Engineer: The target is a ketosteroid isomerase-like enzyme from Cyanophyceae.

Target sequence: MNTEWQNRIQEYCEAWTTDSGCPNFDRLETFYAMDSDVVIYDSLPPLEGFTGFAQMRSIYPGLLRLTVSPNQDLQVKLLADGQVAVTAFTSHMAYRFEDGNEFKVNARHTDVWEKRNNQWLIVHEHPSTVINPSRIE

Starting nanobody, numbered sequentially along the chain: QVQLQESGGGLVQPGGSLRLSCAASGSIRDLILVGWYRQPPGKQREWVATIFWVGTTDYADSVKGRFAISRDNAKNTVYLQMNDLKPEDTAVYYCNAIRRARISWGQGTQVTVSS

Here is the predicted structure of the unmutated complex.
Amino acid sequence: MNTEWQNRIQEYCEAWTTDSGCPNFDRLETFYAMDSDVVIYDSLPPLEGFTGFAQMRSIYPGLLRLTVSPNQDLQVKLLADGQVAVTAFTSHMAYRFEDGNEFKVNARHTDVWEKRNNQWLIVHEHPSTVINPSRIE
Amino acid sequence: QVQLQESGGGLVQPGGSLRLSCAASGSIRDLILVGWYRQPPGKQREWVATIFWVGTTDYADSVKGRFAISRDNAKNTVYLQMNDLKPEDTAVYYCNAIRRARISWGQGTQVTVSS
């Protein structure tokens, strides 16, 4: 397993993880391509996901806490002479909202990354929920 | 922002039943969850039951076996069936929902359990 990719995925999950308030969207934007046509699906409803990072950024003001804890199962496939990477991993995720709702899910994460100016940027993202959500007491 | 409207509250004798409804202004398939809460007189609002987008449900210990949350996607409505009602179930009942990261609350419906 490539140690650089393990660190990158860890940092990506940490940027989604928050101690209070919204995820760190300034840090998150360093991981995403800013093209207006990047497809970013979500493991949660609604089905259509987002088009572009800016749209995704606009929806999280009510989230108090998100924890994204990656498992030790990262797989990376390099394509296009090392200019494209497909990453796959699973995680435990925990959500807390302003109304006191807390729940957890387990998710699969597939991201497609493109190397641009020596920086890896997500150009497509598709997570899915693997285990049904359950409330955290 | 989804709008929610509760109905079905009222006065009922101990041991009786009521069904509360939470009607949503949009598709409930888009909601991460719908929850029921209640605020007893002079007490803080407390969680009662939740239905998640996949259809799984969860309940507070105080209502397990007596209350059932369900939904009708075609009517965009979530229900709380309340059986074997007790005086301590007296409260204003609220539904809420989460769409993406935005939380919406209904206005509440009064349930009074009294002989």

Analyst: Every structure and binding outcome here comes from prediction, with nothing measured.

Engineer: What do L31Q in CDR1 and D58L in CDR2 do to the starting template?

Analyst: They are expected to hurt badly. Binder position 31 only grazes target Pro45 either way. Leu58 still lies against target Arg135 but lacks aspartate's complementary charge, and binder Phe52 loses target Ser134 and Arg135. The missing charge may matter, though the two mutations cannot be separated.

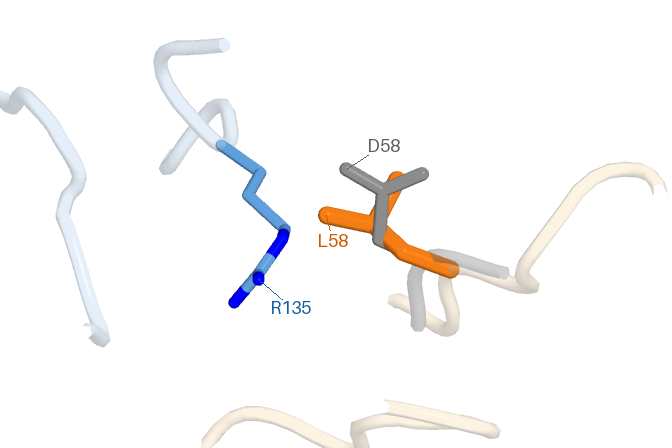
D58L beside target Arg135, with the old side chain in gray, the new one in orange and the target in blue. In every panel, a dashed line is a polar contact in that particular model; the description keeps to bonds found in a majority of the models.

Engineer: What about F52S and V54S, both in CDR2?

Analyst: Predicted binding is hurt severely. In the template, Phe52 covers target Phe103 and Pro133 through Arg135, while Val54 meets target Asn132 and Pro133. With serines, no reliable binding arrangement emerges, probably because small polar groups cannot replace that hydrophobic surface.

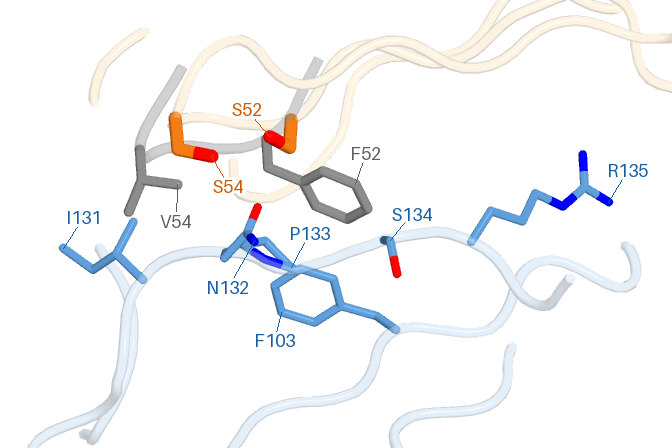
F52S and V54S with target Phe103 and Ile131 through Arg135.

Engineer: And R29L with L33Y, in CDR1?

Analyst: This pair is expected to help, and it becomes the template. Binder position 29 stays at the fringe of target Pro45. Tyr33 keeps leucine's contacts with target Asn101 and Phe103, reaches target Phe97 and hydrogen-bonds to target Asp99, although binder Tyr37 loses its bond to Asn101. A ring with a hydroxyl plausibly suits this mixed aromatic and polar patch, but R29L may contribute too.

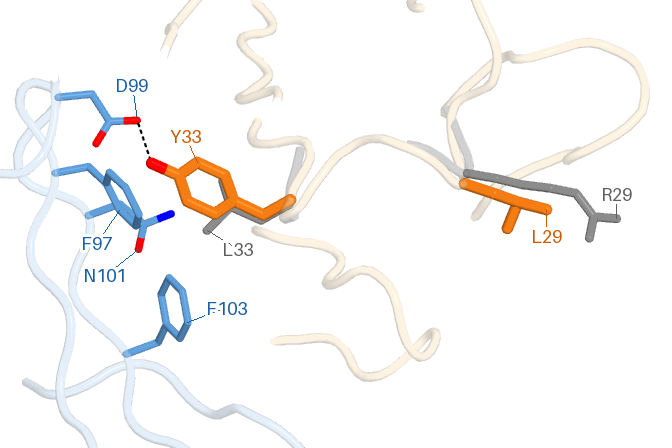
L33Y and R29L with target Phe97, Asp99, Asn101 and Phe103.

Engineer: How do N96Y and A101W fare in CDR3?

Analyst: They are expected to hurt a great deal. Binder position 96 trades a hydrogen bond to target Asp99 for one to Asn101. Where alanine made only glancing contact, Trp101 reaches target Leu44, Tyr60, Leu63, Tyr95 and Phe97. The lost bond or the combined bulk may outweigh that extra packing.

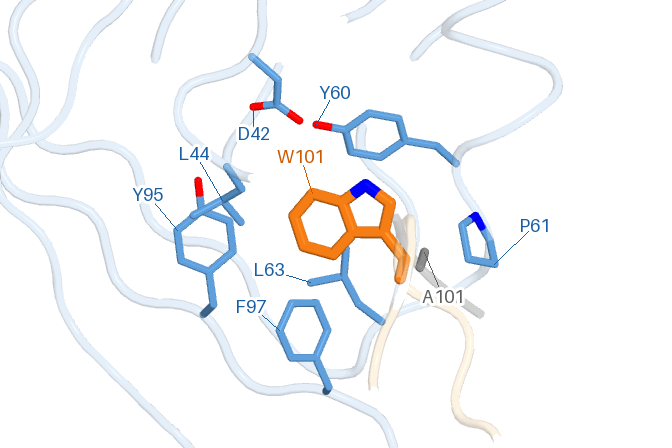
A101W among target Leu44, Tyr60, Leu63, Tyr95 and Phe97.

Engineer: Suppose the design has W53Y in CDR2 and R100G in CDR3.

Analyst: That is expected to hurt. Binder Tyr53 retains target Leu44, Pro45 and Phe103 but misses Pro133. The template's Arg100 lies along target Pro46, Phe50 and Ile59, forms a salt bridge with target Glu48 and hydrogen-bonds to the backbone of target Gly49. Glycine has no side chain to do this, so either mutation could be costly.

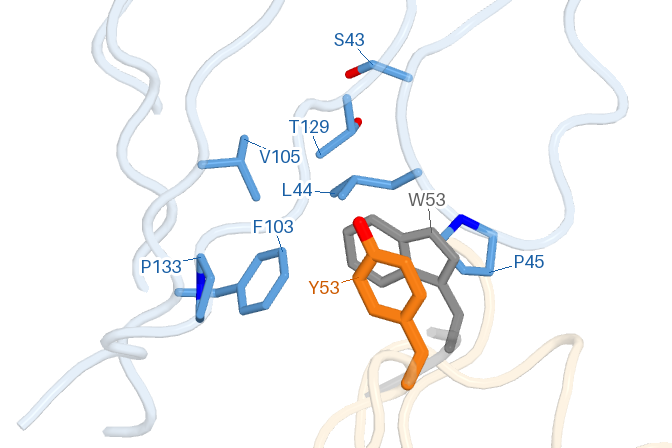
W53Y with target Leu44, Pro45, Phe103 and Pro133.

Engineer: What happens with D58Y in CDR2 and R99Y in CDR3?

Analyst: Predicted binding is about unchanged, so the template stays. Binder Tyr58 remains against target Arg135 and adds a hydrogen bond to the backbone of target Pro133. Binder position 99 gives up its salt bridge with target Glu48 and rests on Pro46 instead. Gain and loss may cancel.

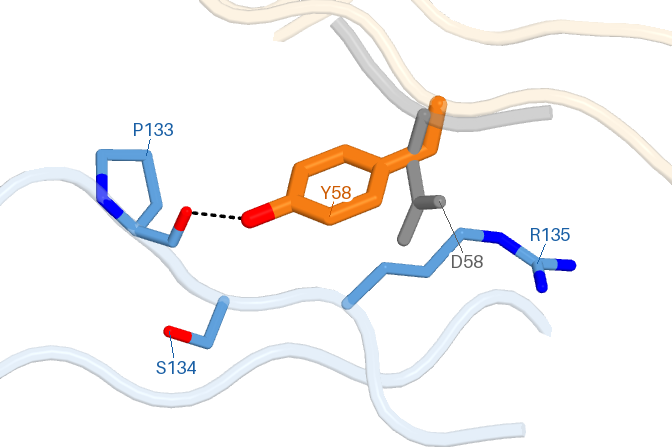
D58Y beside target Pro133, Ser134 and Arg135.

Engineer: And T50W in CDR2 with R100I?

Analyst: The pair is expected to hurt severely. No dependable pose is predicted, so the new contacts are unknown. Binder Thr50 only skimmed target Asn101 and Arg135, and tryptophan may be too large there, while isoleucine cannot reproduce the polar bonds of binder Arg100.

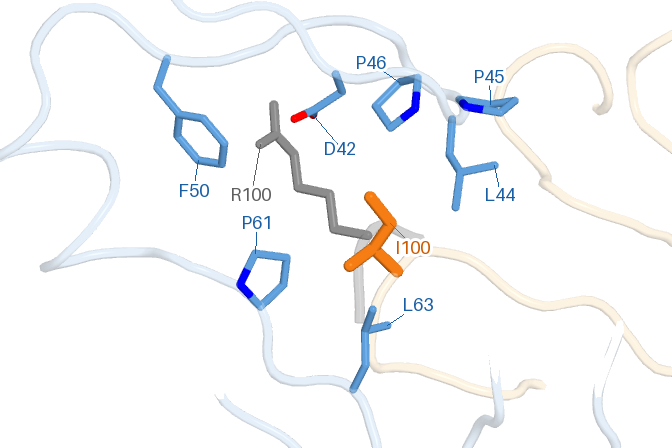
R100I with target Leu44, Pro45, Pro46 and Phe50.

Engineer: What if R100G comes with W53F?

Analyst: That hurts predicted binding heavily. Binder Phe53 keeps target Leu44 and Pro45 but loses Phe103 and Pro133, and binder Tyr33 also leaves target Phe103. Glycine again removes the arginine's contacts. Since the W53Y design shared R100G and suffered less, tyrosine seems to suit this spot better than phenylalanine, perhaps through its longer reach.

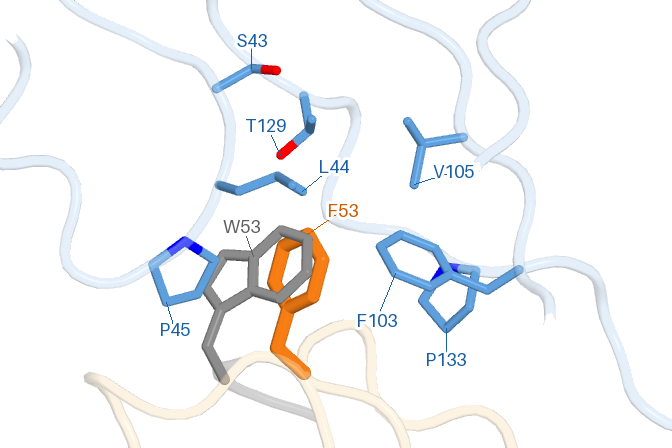
W53F with target Leu44, Pro45, Phe103 and Pro133.

Engineer: And R100G with I32L, in CDR1?

Analyst: The expected effect is neutral, and the template is kept. Binder Leu32 adds target Phe97 to isoleucine's Leu44 and Phe103 contacts. The arginine's bonds disappear, but binder Ala101 gains a backbone hydrogen bond with target Gly62. Losing Arg100 can apparently be offset, possibly because glycine lets the loop resettle.

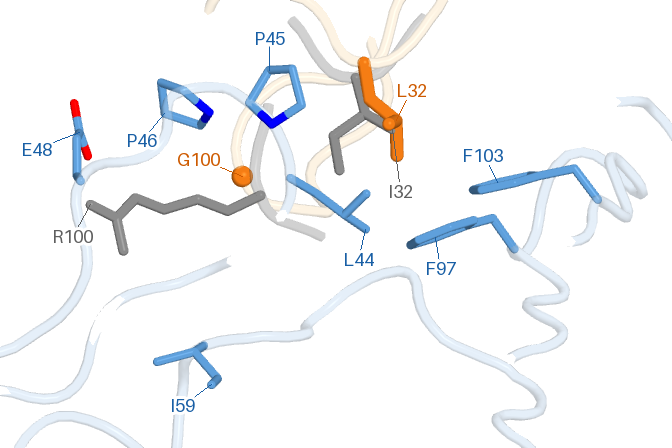
R100G and I32L with target Leu44, Pro46, Glu48, Phe97 and Phe103.

Engineer: How about D30M in CDR1 with R100V?

Analyst: Together they are expected to hurt. Binder Met30 stays on target Pro46 and removes a negative charge near target Glu48, which ought to be favorable. However, binder Val100 holds only target Pro46 and Ile59, losing Phe50, the salt bridge and the backbone bond. Those losses probably dominate.

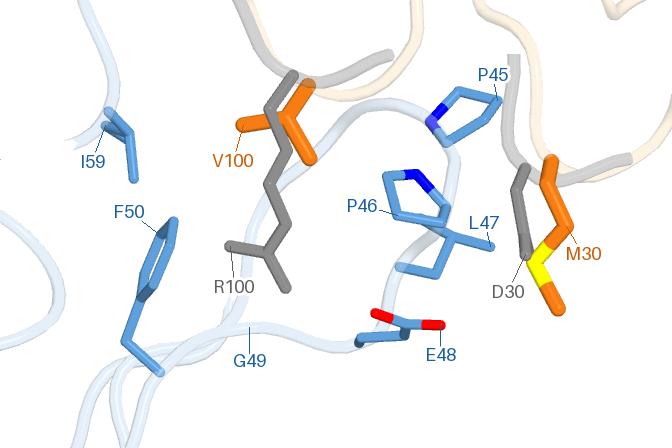
R100V and D30M with target Pro46, Glu48, Gly49, Phe50 and Ile59.

Engineer: What do D30I and Y33K do?

Analyst: They are expected to hurt greatly. Binder Ile30 still meets target Pro46. Lys33 keeps target Phe97 and forms a salt bridge with target Asp99, but gives up Asn101 and Phe103. The nanobody shifts, and its Trp47 and Phe52 come off target Arg135. A charge pair seems a poor substitute for the ring, though D30I may share the blame.

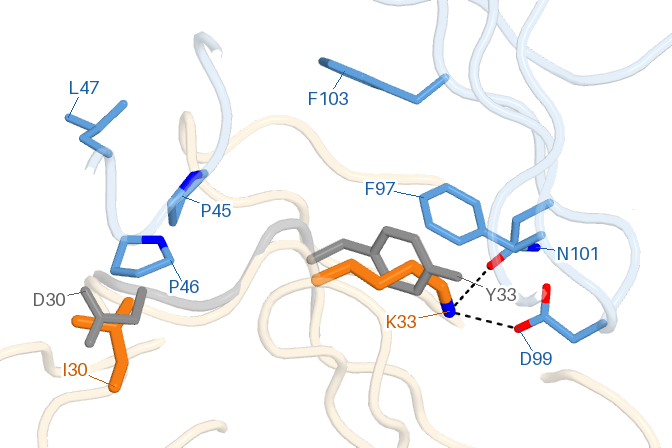
Y33K and D30I with target Pro46, Phe97, Asp99, Asn101 and Phe103.

Engineer: What about D30M with A101F?

Analyst: No real difference is expected, so neither is carried forward. Binder Met30 again removes the like charge near target Glu48. Phe101 settles against target Leu44, Pro61, Tyr95 and Phe97 and makes a backbone bond to target Gly62, while binder Arg100 loses target Ile59. The contacts don't explain why these gains bring no benefit.

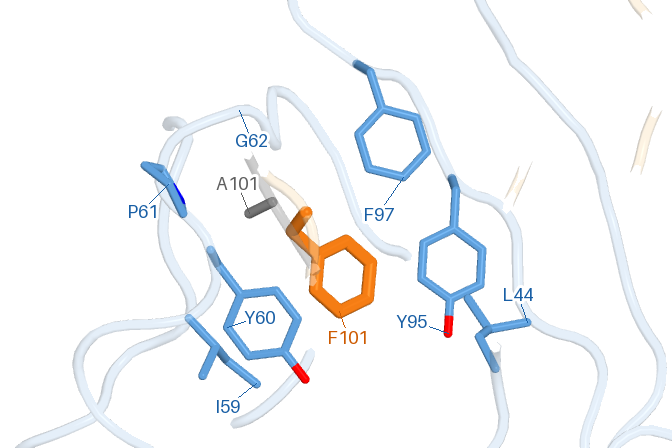
A101F among target Leu44, Pro61, Gly62, Tyr95 and Phe97.

Engineer: And Y33K with F52W?

Analyst: This combination is expected to hurt. Binder Lys33 bonds with target Asp99 and Asn101 but lacks tyrosine's aromatic packing. Trp52 keeps target Phe103 yet leaves the Pro133 to Arg135 stretch for target Phe97, Asn101 and Glu102. Binder Trp47, Trp53 and Val54 also lose contacts around that stretch, suggesting that it is worth holding.

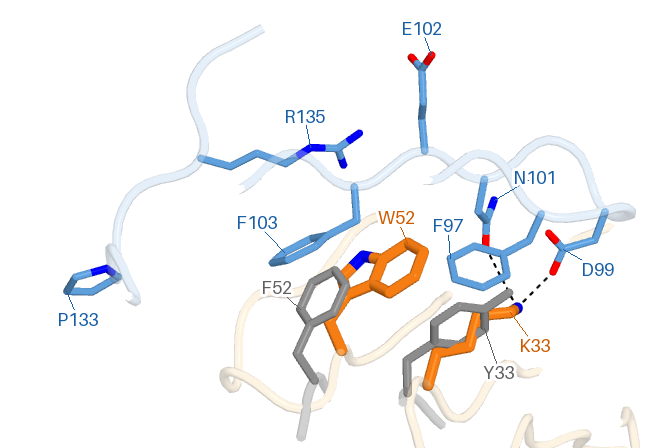
F52W and Y33K with target Phe97, Asp99, Phe103, Pro133 and Arg135.

Engineer: How does a design with I32V and T50Q do?

Analyst: The mutations are expected to help, and this is the new template. Binder Val32 keeps target Leu44 and Phe103 and adds Pro45. Gln50, longer than threonine, hydrogen-bonds to target Asn101 and lies against target Arg135. Binder Tyr33 also gains a bond to Asn101, though some packing goes, including binder Trp53 on target Phe103. The added polar bonds may explain the gain, but neither mutation appears alone.

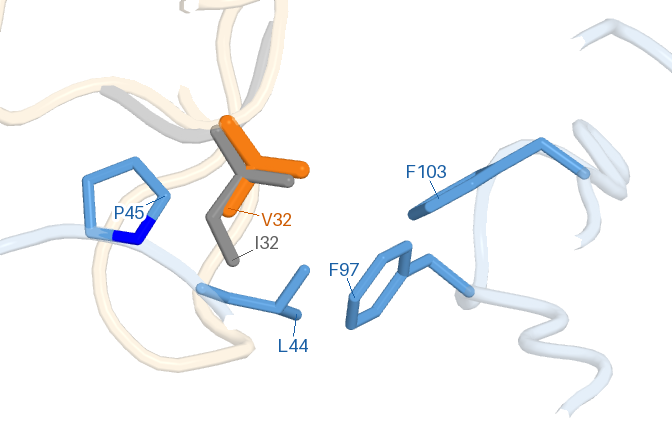
I32V with target Leu44, Pro45, Phe97 and Phe103.

Engineer: What follows from L29S and R100W?

Analyst: They are expected to hurt sharply. Binder position 29 remains marginal. Trp100 covers target Pro46, Glu48, Phe50 and Ile59 without arginine's salt bridge or backbone bond, and binder Asp58 loses its hold on target Arg135. Bulk alone seems unable to replace the polar interactions.

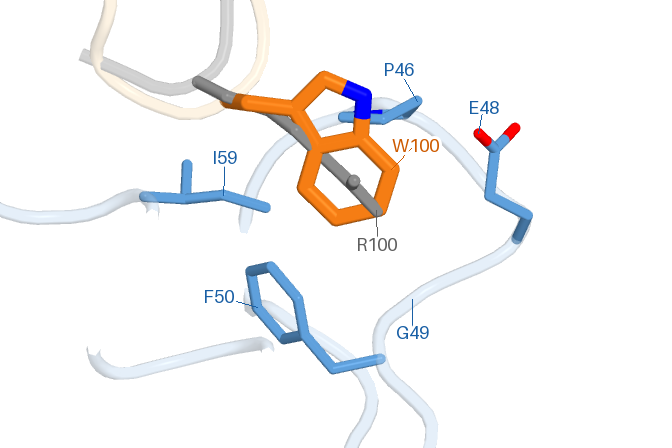
R100W with target Pro46, Glu48, Gly49, Phe50 and Ile59.

Engineer: What about V32L with R100G?

Analyst: On this template, they are expected to hurt. Binder Leu32 exchanges target Pro45 for Phe97, and glycine drops the arginine's bonds. Binder Ala101 again bonds to target Gly62, but both it and binder Tyr33 lose target Phe97. The same two residues were neutral earlier, but here they face an improved template, and leucine may displace its neighbors.

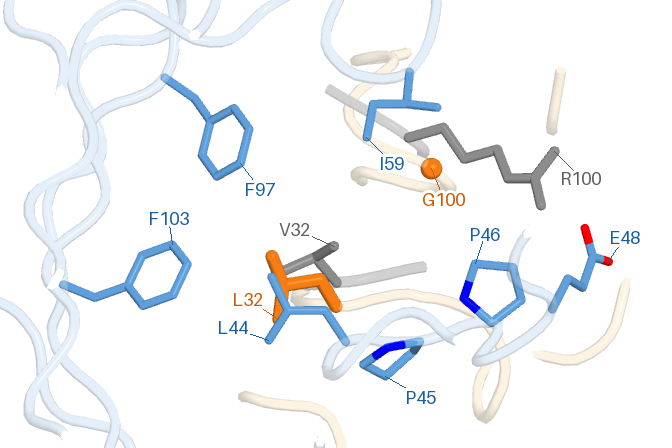
R100G and V32L with target Pro45, Pro46, Glu48, Phe97 and Phe103.

Engineer: And V32L with R100K?

Analyst: That also hurts predicted binding. Binder Lys100 preserves the salt bridge with target Glu48 and the contacts with Pro46 and Ile59, but misses target Phe50 and Gly49. Binder Leu32 gains target Phe97 as binder Ala101 loses it. Arginine's broad, flat tip may offer more than charge, although leucine could also be responsible.

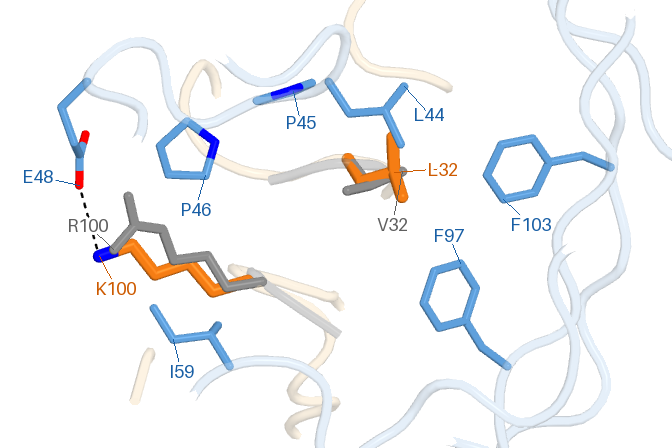
R100K and V32L with target Leu44, Pro46, Glu48, Ile59 and Phe97.

Engineer: What do Q50E in CDR2 and R102L in CDR3 do?

Analyst: They are expected to hurt substantially. Binder Glu50 loses glutamine's contacts with target Asn101 and Arg135, despite a charge that might attract the arginine. Binder position 102 goes from skimming target Ser58 to resting on Pro61, and binder Tyr33 loses target Phe97 and Phe103. Glutamine's ability to donate a hydrogen bond may be what is missing, though R102L could play a part.

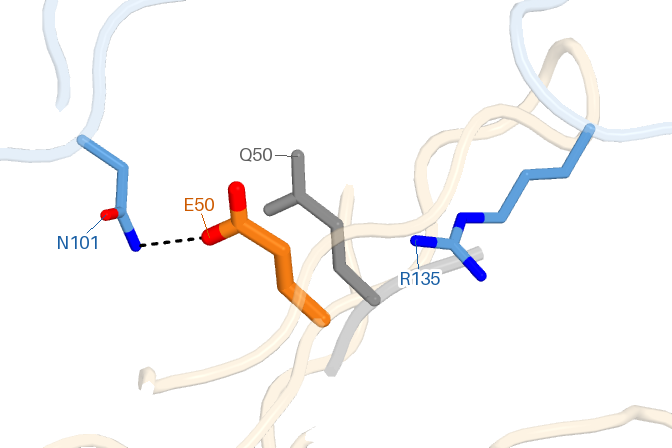
Q50E with target Asn101 and Arg135.

Engineer: Which design is best overall?

Analyst: The predictions favor the one carrying R29L, I32V, L33Y and T50Q, whose interface is modelled with moderate confidence.

Its sequence: QVQLQESGGGLVQPGGSLRLSCAASGSILDLVYVGWYRQPPGKQREWVAQIFWVGTTDYADSVKGRFAISRDNAKNTVYLQMNDLKPEDTAVYYCNAIRRARISWGQGTQVTVSS

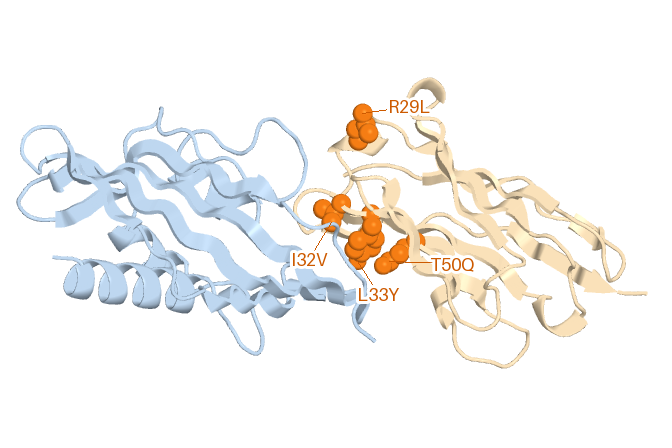
The whole final complex, with the target in pale blue, the binder in pale orange and the side chains that differ from the start as orange spheres.

Engineer: So what does this target want from a binder?

Analyst: The predictions favor hydrophobic packing edged with well-placed polar bonds. Binder Tyr33 supplies both against target Phe97, Asp99, Asn101 and Phe103, beside a compact aliphatic residue at 32. Neutral amides at binder positions 50 and 96 bond to target Asn101 and Asp99. Binder Phe52, Trp53 and Val54 cover the target loop around Pro133, with aspartate or tyrosine at 58 against target Arg135. At binder position 100, arginine is preferred, combining packing, a salt bridge to target Glu48 and a backbone bond.

They disfavor designs with serines at binder positions 52 and 54, smaller rings at 53, lysine at 33, glutamate or tryptophan at 50, and nearly every replacement of Arg100. Large rings at 101 add contacts without an expected gain. Because the mutations come in pairs, these single-position preferences remain inferences.